The target is a hydrogenase maturation factor from the Terrabacteria group, or possibly one domain of it: MCLGIPARIISERNDNDMAQVDILGVTRWVSLHMVPNAKVGDHVLVHAGFALEVISEEFARETLDLLREGGLIEDEAGELQAEPAS

The starting binder is a nanobody of 125 residues: QVQLQESGGGLVQAGGSLRLSCAASGRTFNTDLMGWFRQAPGKEREFVATIIRSTGITYYTDSVKGRFTISRDNAKNTVYLQMNSLKPDDTAVYYCAAMEPSDPYDSPDGLKMYWGQGTQVTVSS

Structure prediction before any mutation:
């Protein structure tokens, strides 16, 4: 369907190269094996539990907007609704 | 379980090309994401390229962009890595990987990666 779902890294990687991310307002474990230079606060595209690419915050926001408008995801309480007139 | 068999490695001069193949067999229904990693002597295994088999979308580490191309033949459960403009720094054992999606269980241990035995690529200067 698309490039993957944007997420933000919220924990340090553990010994198995796993880290927690905020994805669609939910915390999930994902693998960082494919993004060795990714750090807490970075945005990544996630597919099948793996982060595939570090992306800009702007690209992440645009991608989430497209996914929401296409009906592929639902609005998250607070975060997307808190985006003002942008 | 997934079994991966790599082929196509060898010795090549700098500037040359090689094509790696990885055939997957066994239970592959959870292997939508396949790719290549490599490990040079004294270094940790590093990501090279991946492909989403269902869509054909690809991702590459920066050092190989424009030189390497990953592709797939889903009828044969095979992925390929075309390596062009090879440099001595590309010398490594190349491993095929199949990345099983998360268990429905959200946990730091829930992901599995299946590895081939590796194929040596040596780029002489």
């Amino acid at each position: 369907m698309c490039l993957g779902i944007p997420a933000r890294i919220i924990s340090e990687r553990n010994d198995n190269d796993m880290a927690q991310v905020d994805i669609l307002g939910v915390t999930r474990w994902v693998s960082l094996h494919m993004v060795p230079n990714a750090k807490v606060g970075d945005h990544v595209l996630v597919h099948a539990g793996f982060a595939l690419e570090v992306i800009s915050e702007e690209f992440a926001r645009e991608t989430l907007d497209l996914l929401r408008e296409g009906g592929l995801i639902e609005d998250e309480a607070g975060e997307l609704q808190a985006e003002p007139a942008s | 379980q997934v079994q991966l068999q790599e082929s196509g490695g060898g010795l090549v001069q700098a500037g040359g090309s090689l094509r790696l193949s990885c055939a997957a067999s066994g239970r592959t229904f959870n292997t939508d994401l396949m790719g290549w990693f490599r490990q040079a002597p004294g270094k940790e295994r590093e990501f090279v390229a991946t492909i989403i088999r269902s869509t054909g979308i690809t991702y590459y580490t920066d050092s190989v962009k424009g030189r390497f191309t990953i592709s797939r033949d889903n009828a044969k459960n095979t992925v390929y890595l075309q390596m062009n403009s090879l440099k001595p720094d590309d010398t490594a054992v190349y491993y095929c990987a199949a990345m099983e999606p998360s268990d429905p269980y959200d946990s730091p241990d829930g992901l599995k990666m299946y590895w081939g035995q590796g194929t040596q690529v040596t780029v002489s200067s």

Numbering runs sequentially along each chain and follows no antibody scheme. The target site includes strand residues Met18, Arg28 to Ser31, His47, Phe50, Leu52 and Glu53, with loop residues such as Leu3, His33, Met34, Ala48 and Gly49. The nanobody meets it with all three binding loops (CDR1, CDR2 and CDR3) and with framework residues Phe37 and Phe47, which rest on target His33 and Met34, respectively.

All structures and outcomes here are computed by modelling the complex, not measured. Each mutant carries replacements in the binder and is compared with the reference, the best design up to that point.

The first mutant combines D32I, Y59F, P108L and D109K, and its predicted affinity falls sharply. In the reference, CDR1 Asp32 hydrogen-bonds to target His47, CDR2 Tyr59 lies against target Leu52 and Glu53, and CDR3 Pro108 rests on target Trp29. Isoleucine cannot make that hydrogen bond, and leucine lacks proline's backbone restraint. The model finds no reliable placement for the mutant, so the cause is unresolved.

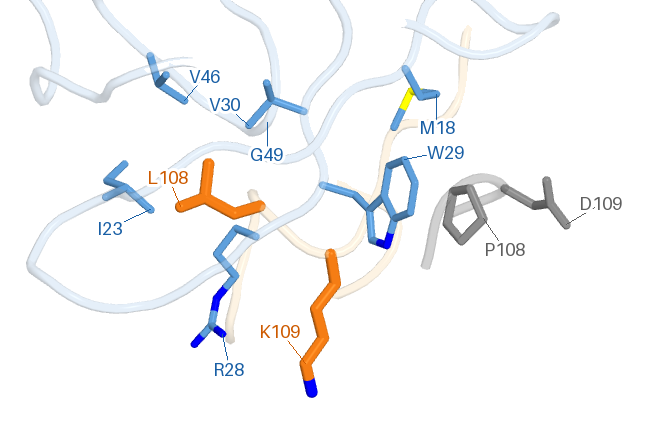
P108L and D109K laid onto the earlier pose near target Met18, Arg28 and Trp29, with old side chains gray, new ones orange and target residues blue. Only one of the repeated predictions is pictured each time, with dashes for its possible hydrogen bonds; a bond that most other predictions lack is treated as absent in the text.

With E100D, S102Y, D106N and P108L, all in CDR3, the nanobody ranks lower and again has no dependable pose. Asp106 forms a salt bridge with target Arg28, which neutral asparagine cannot reproduce. Pro108 is also lost, and either change could contribute.

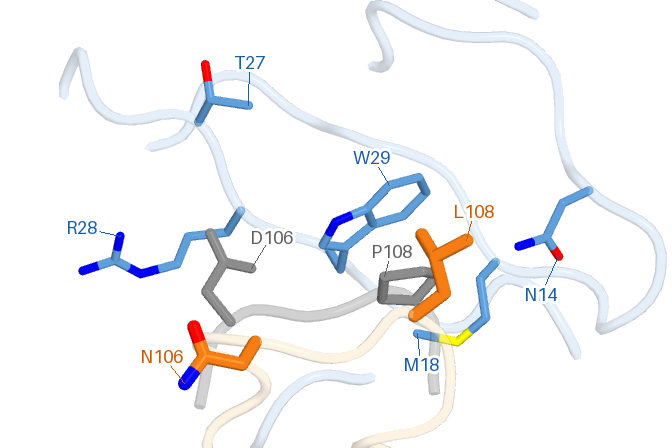
P108L and D106N near target Met18, Arg28 and Trp29.

N30R, D106Y, D109E and L111V together leave predicted affinity about level. Tyr106 gives up the salt bridge to target Arg28 and only grazes Trp29. Val111, shorter than leucine, keeps target Met18, Ser31 and Phe50 but loses Gly49. The salt bridge therefore seems dispensable, at least in this combination. The starting design remains the reference.

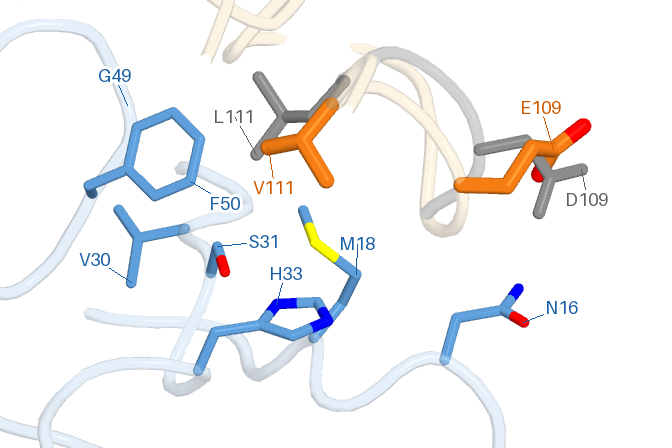
L111V and D109E near target Met18, Ser31 and Phe50.

The set L33Y, I52A, T55V and P108Y is expected to hurt badly. In the reference, CDR1 Leu33 sits against the hydrophobic target residues Met34, Phe50 and Leu52, while CDR2 Ile52 covers target His47. Tyrosine may crowd the first spot and alanine underfill the second, but Pro108 changes too, and there is no trustworthy structure to inspect.

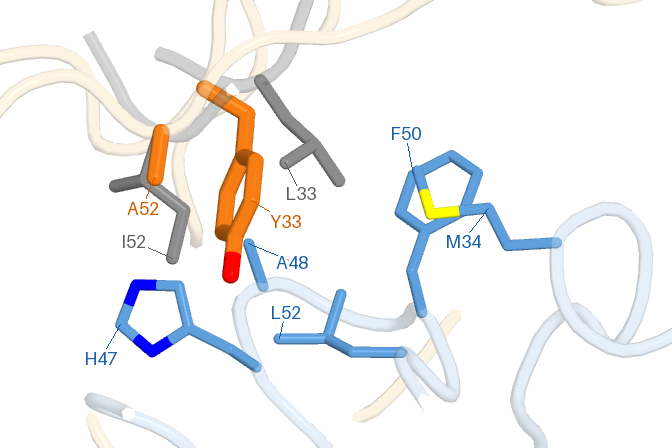
L33Y and I52A near target Met34, His47, Phe50 and Leu52.

Predicted affinity rises with D32H, I57R, E100G and L111I. His32 trades the aspartate's hydrogen bond to target His47 for packing against Ala48. Arg57 meets target Leu3 as isoleucine did, and Ile111 holds target Met18, Gly49 and Phe50 while releasing Ser31. Removing the acids at 32 and 100 may suit the nonpolar surface around target Ala48 and Phe50, although no replacement is tested alone. This mutant becomes the reference.

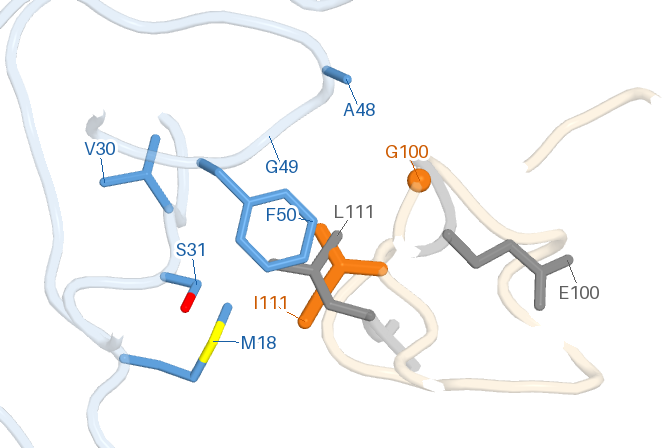
L111I and E100G near target Met18, Ala48, Gly49 and Phe50.

A mutant bearing L33P, I52D, G100I and D109E is much less likely to bind, by the model, and cannot be placed with confidence. Proline removes the leucine that lies on target Phe50 and Leu52, and aspartate puts a charge where isoleucine covers target His47. Lost hydrophobic packing is a plausible explanation.

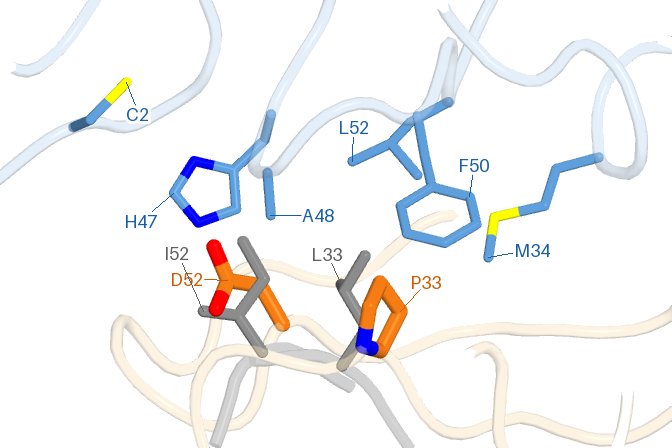
L33P and I52D near target His47, Phe50 and Leu52.

On its own, M113I lowers predicted affinity steeply, leaving no convincing pose. Met113 in CDR3 lies against the rings of target His33 and Phe50. Methionine is flexible, whereas isoleucine is shorter and branches next to the backbone, so it may fit poorly with CDR3 in its present arrangement.

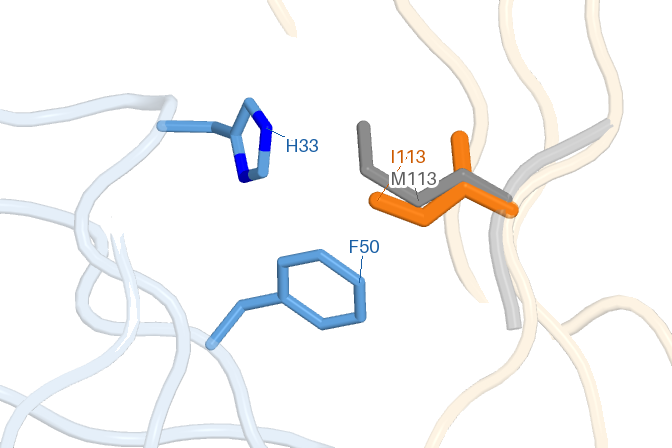
M113I laid onto the earlier pose beside target His33 and Phe50.

The single replacement D103G also ranks lower. Neither residue at this CDR3 position touches the target consistently, yet contacts change elsewhere. Binder Tyr105 gains a backbone hydrogen bond with target Trp29, while binder Leu33 loses target Leu52 and binder Met99 loses target Met34. Glycine's flexibility may let the loop rearrange at the expense of hydrophobic packing.

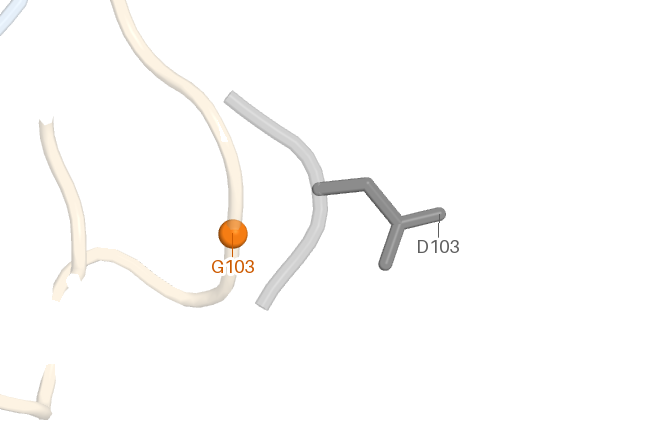
D103G, with no target residue close enough to be drawn.

Combining P101S, D103G, P104Y and M113I is expected to help, and this mutant becomes the reference. The pose shifts: binder Tyr105 settles against target Arg28 and forms a backbone hydrogen bond with Trp29, and binder Pro108 gains target Met18. Ile113 meets target His33 and Phe50 as methionine did. Ser101 only brushes target Ala48 and Gly49, and Tyr104 makes no lasting contact.

Two replacements that each hurt alone are thus accommodated here. Removing the prolines at 101 and 104 may allow CDR3 a shape that suits them, which shows why a replacement must be judged with its neighbors.

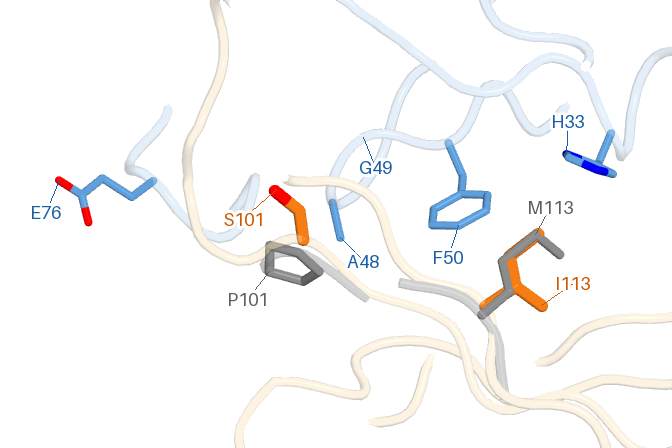
M113I and P101S near target His33, Ala48, Gly49 and Phe50.

P108W alone makes binding far less likely, by the model, which no longer settles on a pose. Binder Pro108 lies against target Met18 and Trp29, and its ring restrains the CDR3 backbone. Tryptophan is hydrophobic too, but offers no such restraint. Since the earlier leucine and tyrosine mutants also lose their poses, proline's geometry probably matters here.

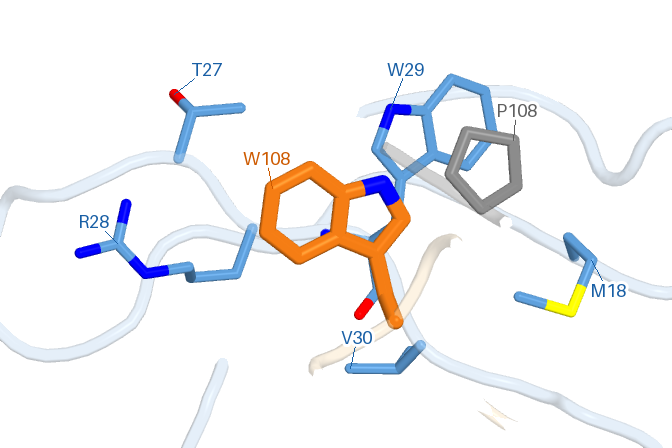
P108W laid onto the earlier pose near target Met18, Arg28 and Trp29.

With T31V in CDR1, predicted affinity rises. Valine swaps threonine's hydroxyl for a methyl group of similar size. Neither residue makes a persistent contact with the target, so the contacts do not explain the gain. The mutant is carried forward as the reference.

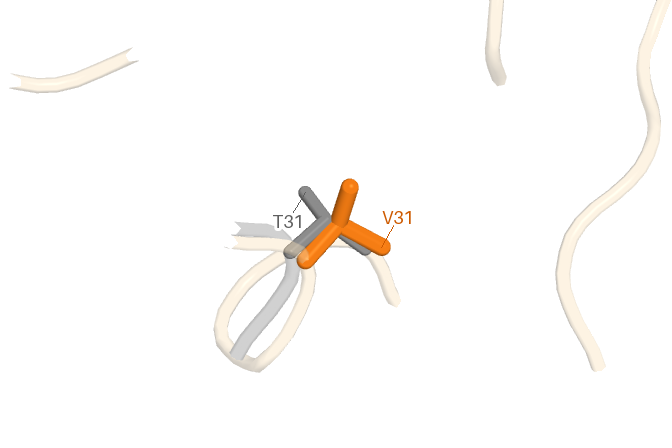
T31V, with no target residue near enough to be drawn.

The mutant with R57F, M99Y, G100Y and G103K ranks far lower. Its contacts give little warning: Phe57 gains packing on target Met1 and Leu3, Tyr99 meets target Met34 and Phe50 as methionine did, and Tyr100 only skims Phe50. Replacing two glycines may strain CDR3, or the ring at 99 may fit less well. Added contacts evidently need not improve the prediction.

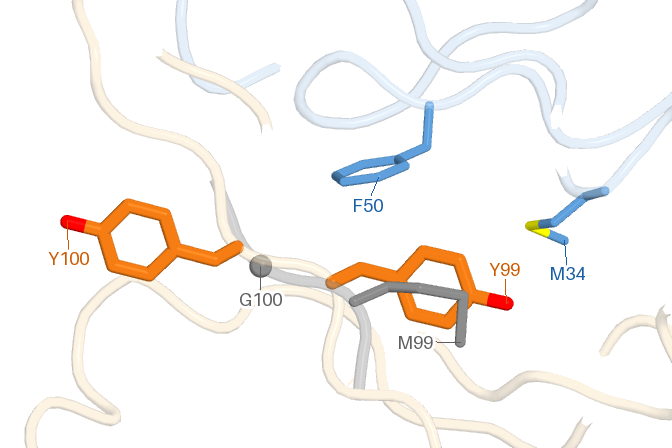
M99Y and G100Y near target Met34 and Phe50.

V31T, H32D, G103D and I111L restore four starting residues, and predicted affinity falls as the pose shifts. Asp32 recovers its hydrogen bond to target His47, and Asp103 forms a backbone one with target Gly49. However, binder Ser101 loses the hydrogen bond it makes in the reference to the backbone of target Ala48, and binder Met99 leaves target Met34.

Leu111 keeps target Met18 and Phe50 and gains Ser31, but gives up Trp29, Val30 and Gly49. Isoleucine may fill this patch better, though undoing T31V could also account for the decline.

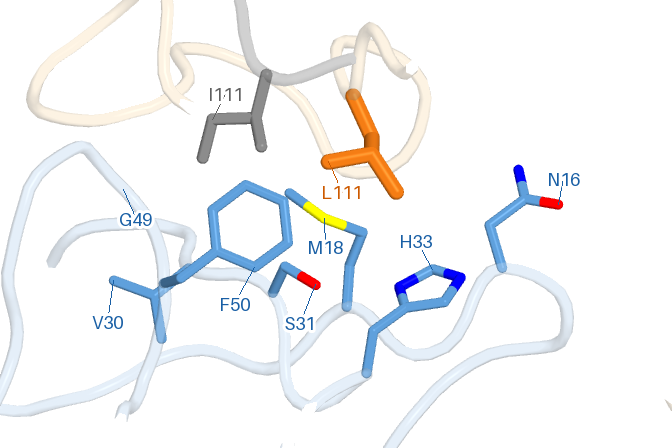
I111L near target Met18, Val30, Ser31 and Phe50.

A large loss is predicted for R57K, G103L, Y105H and P108V, with no credible pose. In the reference, Tyr105 spreads across target Arg28, Ala48 and Gly49 while its backbone bonds to Trp29. Histidine could keep the backbone bond, but offers a smaller, more polar ring. The loss of Pro108 might be sufficient by itself.

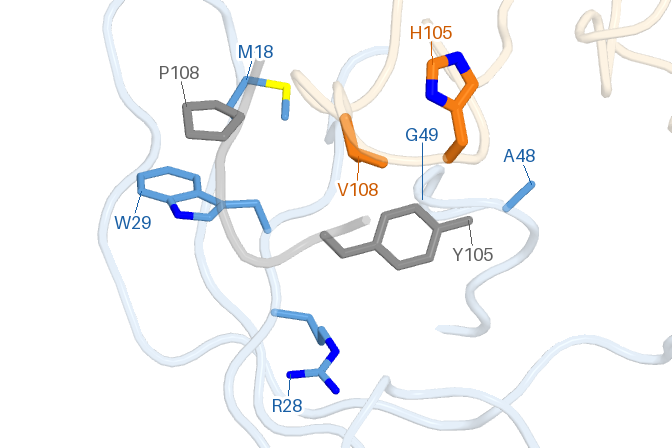
Y105H and P108V laid onto the earlier pose near target Met18, Arg28, Trp29 and Ala48.

S102D makes no appreciable difference to the ranking, and the reference stands. Neither serine nor aspartate at this CDR3 position engages the target steadily, which is probably why the added charge is tolerated.

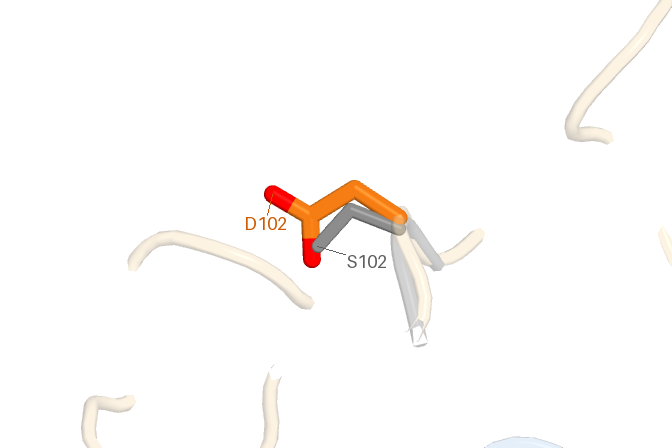
S102D, with no target residue within drawing range.

Together, Y59I, G103S, P108S and I113S are expected to hurt severely, and the model cannot position the binder reliably. The reference uses Tyr59 against target Leu52 and Glu53, Pro108 against target Met18 and Trp29, and Ile113 against target His33 and Phe50. Small, polar serines and the loss of an aromatic ring would plausibly weaken all these regions at once.

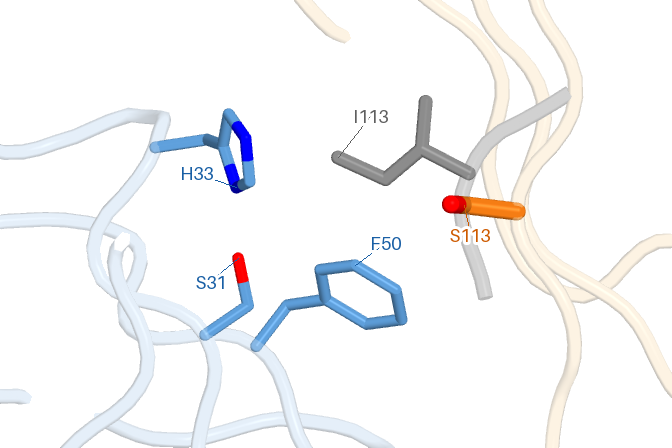
I113S laid onto the earlier pose near target Ser31, His33 and Phe50.

For T55K, M99F, S101W and D106W, predicted affinity drops a long way, and the binding mode is uncertain. Thr55 and Asp106 have only glancing contacts in the reference, but Met99 lies on target Met34 and Phe50, and Ser101 bonds to the backbone of target Ala48. Three large rings in CDR3 may be more than the interface can accommodate.

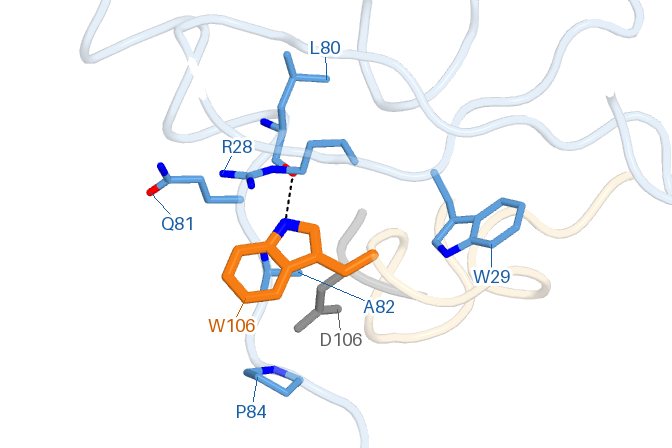
D106W near target Arg28 and Trp29.

M99L, G100E, S101P and I111P give a mutant that ranks much lower. Leu99 preserves the contacts with target Met34 and Phe50, but Pro101 touches target Ala48 without serine's hydrogen bond, and Pro111 loses target Trp29, Val30 and Gly49. Binder Tyr105 also leaves target Ala48 and Gly49, where binder Tyr104 moves in. The new prolines may reshape CDR3 unfavorably.

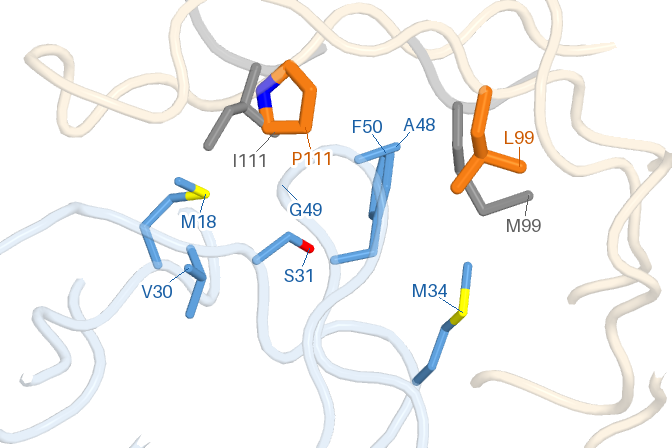
I111P and M99L near target Met18, Met34 and Phe50.

The best design overall is the reference reached with T31V, which also carries D32H, I57R, E100G, P101S, D103G, P104Y, L111I and M113I. It ranks far above the start, although the model is only moderately confident of its interface.

Its sequence is: QVQLQESGGGLVQAGGSLRLSCAASGRTFNVHLMGWFRQAPGKEREFVATIIRSTGRTYYTDSVKGRFTISRDNAKNTVYLQMNSLKPDDTAVYYCAAMGSSGYYDSPDGIKIYWGQGTQVTVSS

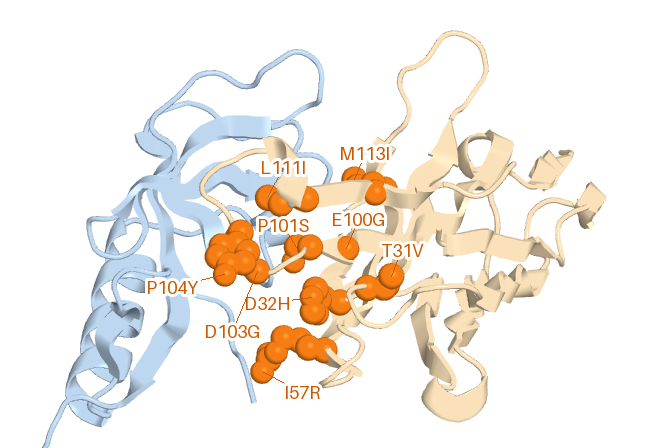
The whole final complex, with the target pale blue, the binder pale orange and side chains that differ from the start as orange spheres.

Against this target, the predictions favor medium-sized hydrophobic side chains gathered around its Phe50. Binder Leu33, Met99, Ile111 and Ile113 all meet that ring, and Ile111 extends the packing to target Met18, Trp29 and Val30. Beside them, binder Phe37 covers target His33, binder Phe47 and Thr50 meet target Met34, binder Ile52 covers target His47, and binder Tyr59 lies on target Leu52 and Glu53.

The predictions also favor a particular CDR3 shape, with proline at 108, glycine at 100 and 103, a small hydrogen-bonding residue at 101, and tyrosine at 105 with its backbone paired to target Trp29. Gly103 and Ile113 are favored only alongside Ser101 and Tyr104. In CDR1, valine is preferred at 31, and the best design has histidine at 32 against target Ala48. A salt bridge to target Arg28 appears optional.

The clearest change to avoid is replacing Pro108. Mutants with aromatic rings at 33 or 99, proline at 33 or 111, or small or charged residues in place of Ile52 or Ile113 also rank poorly, although that evidence comes only from combinations.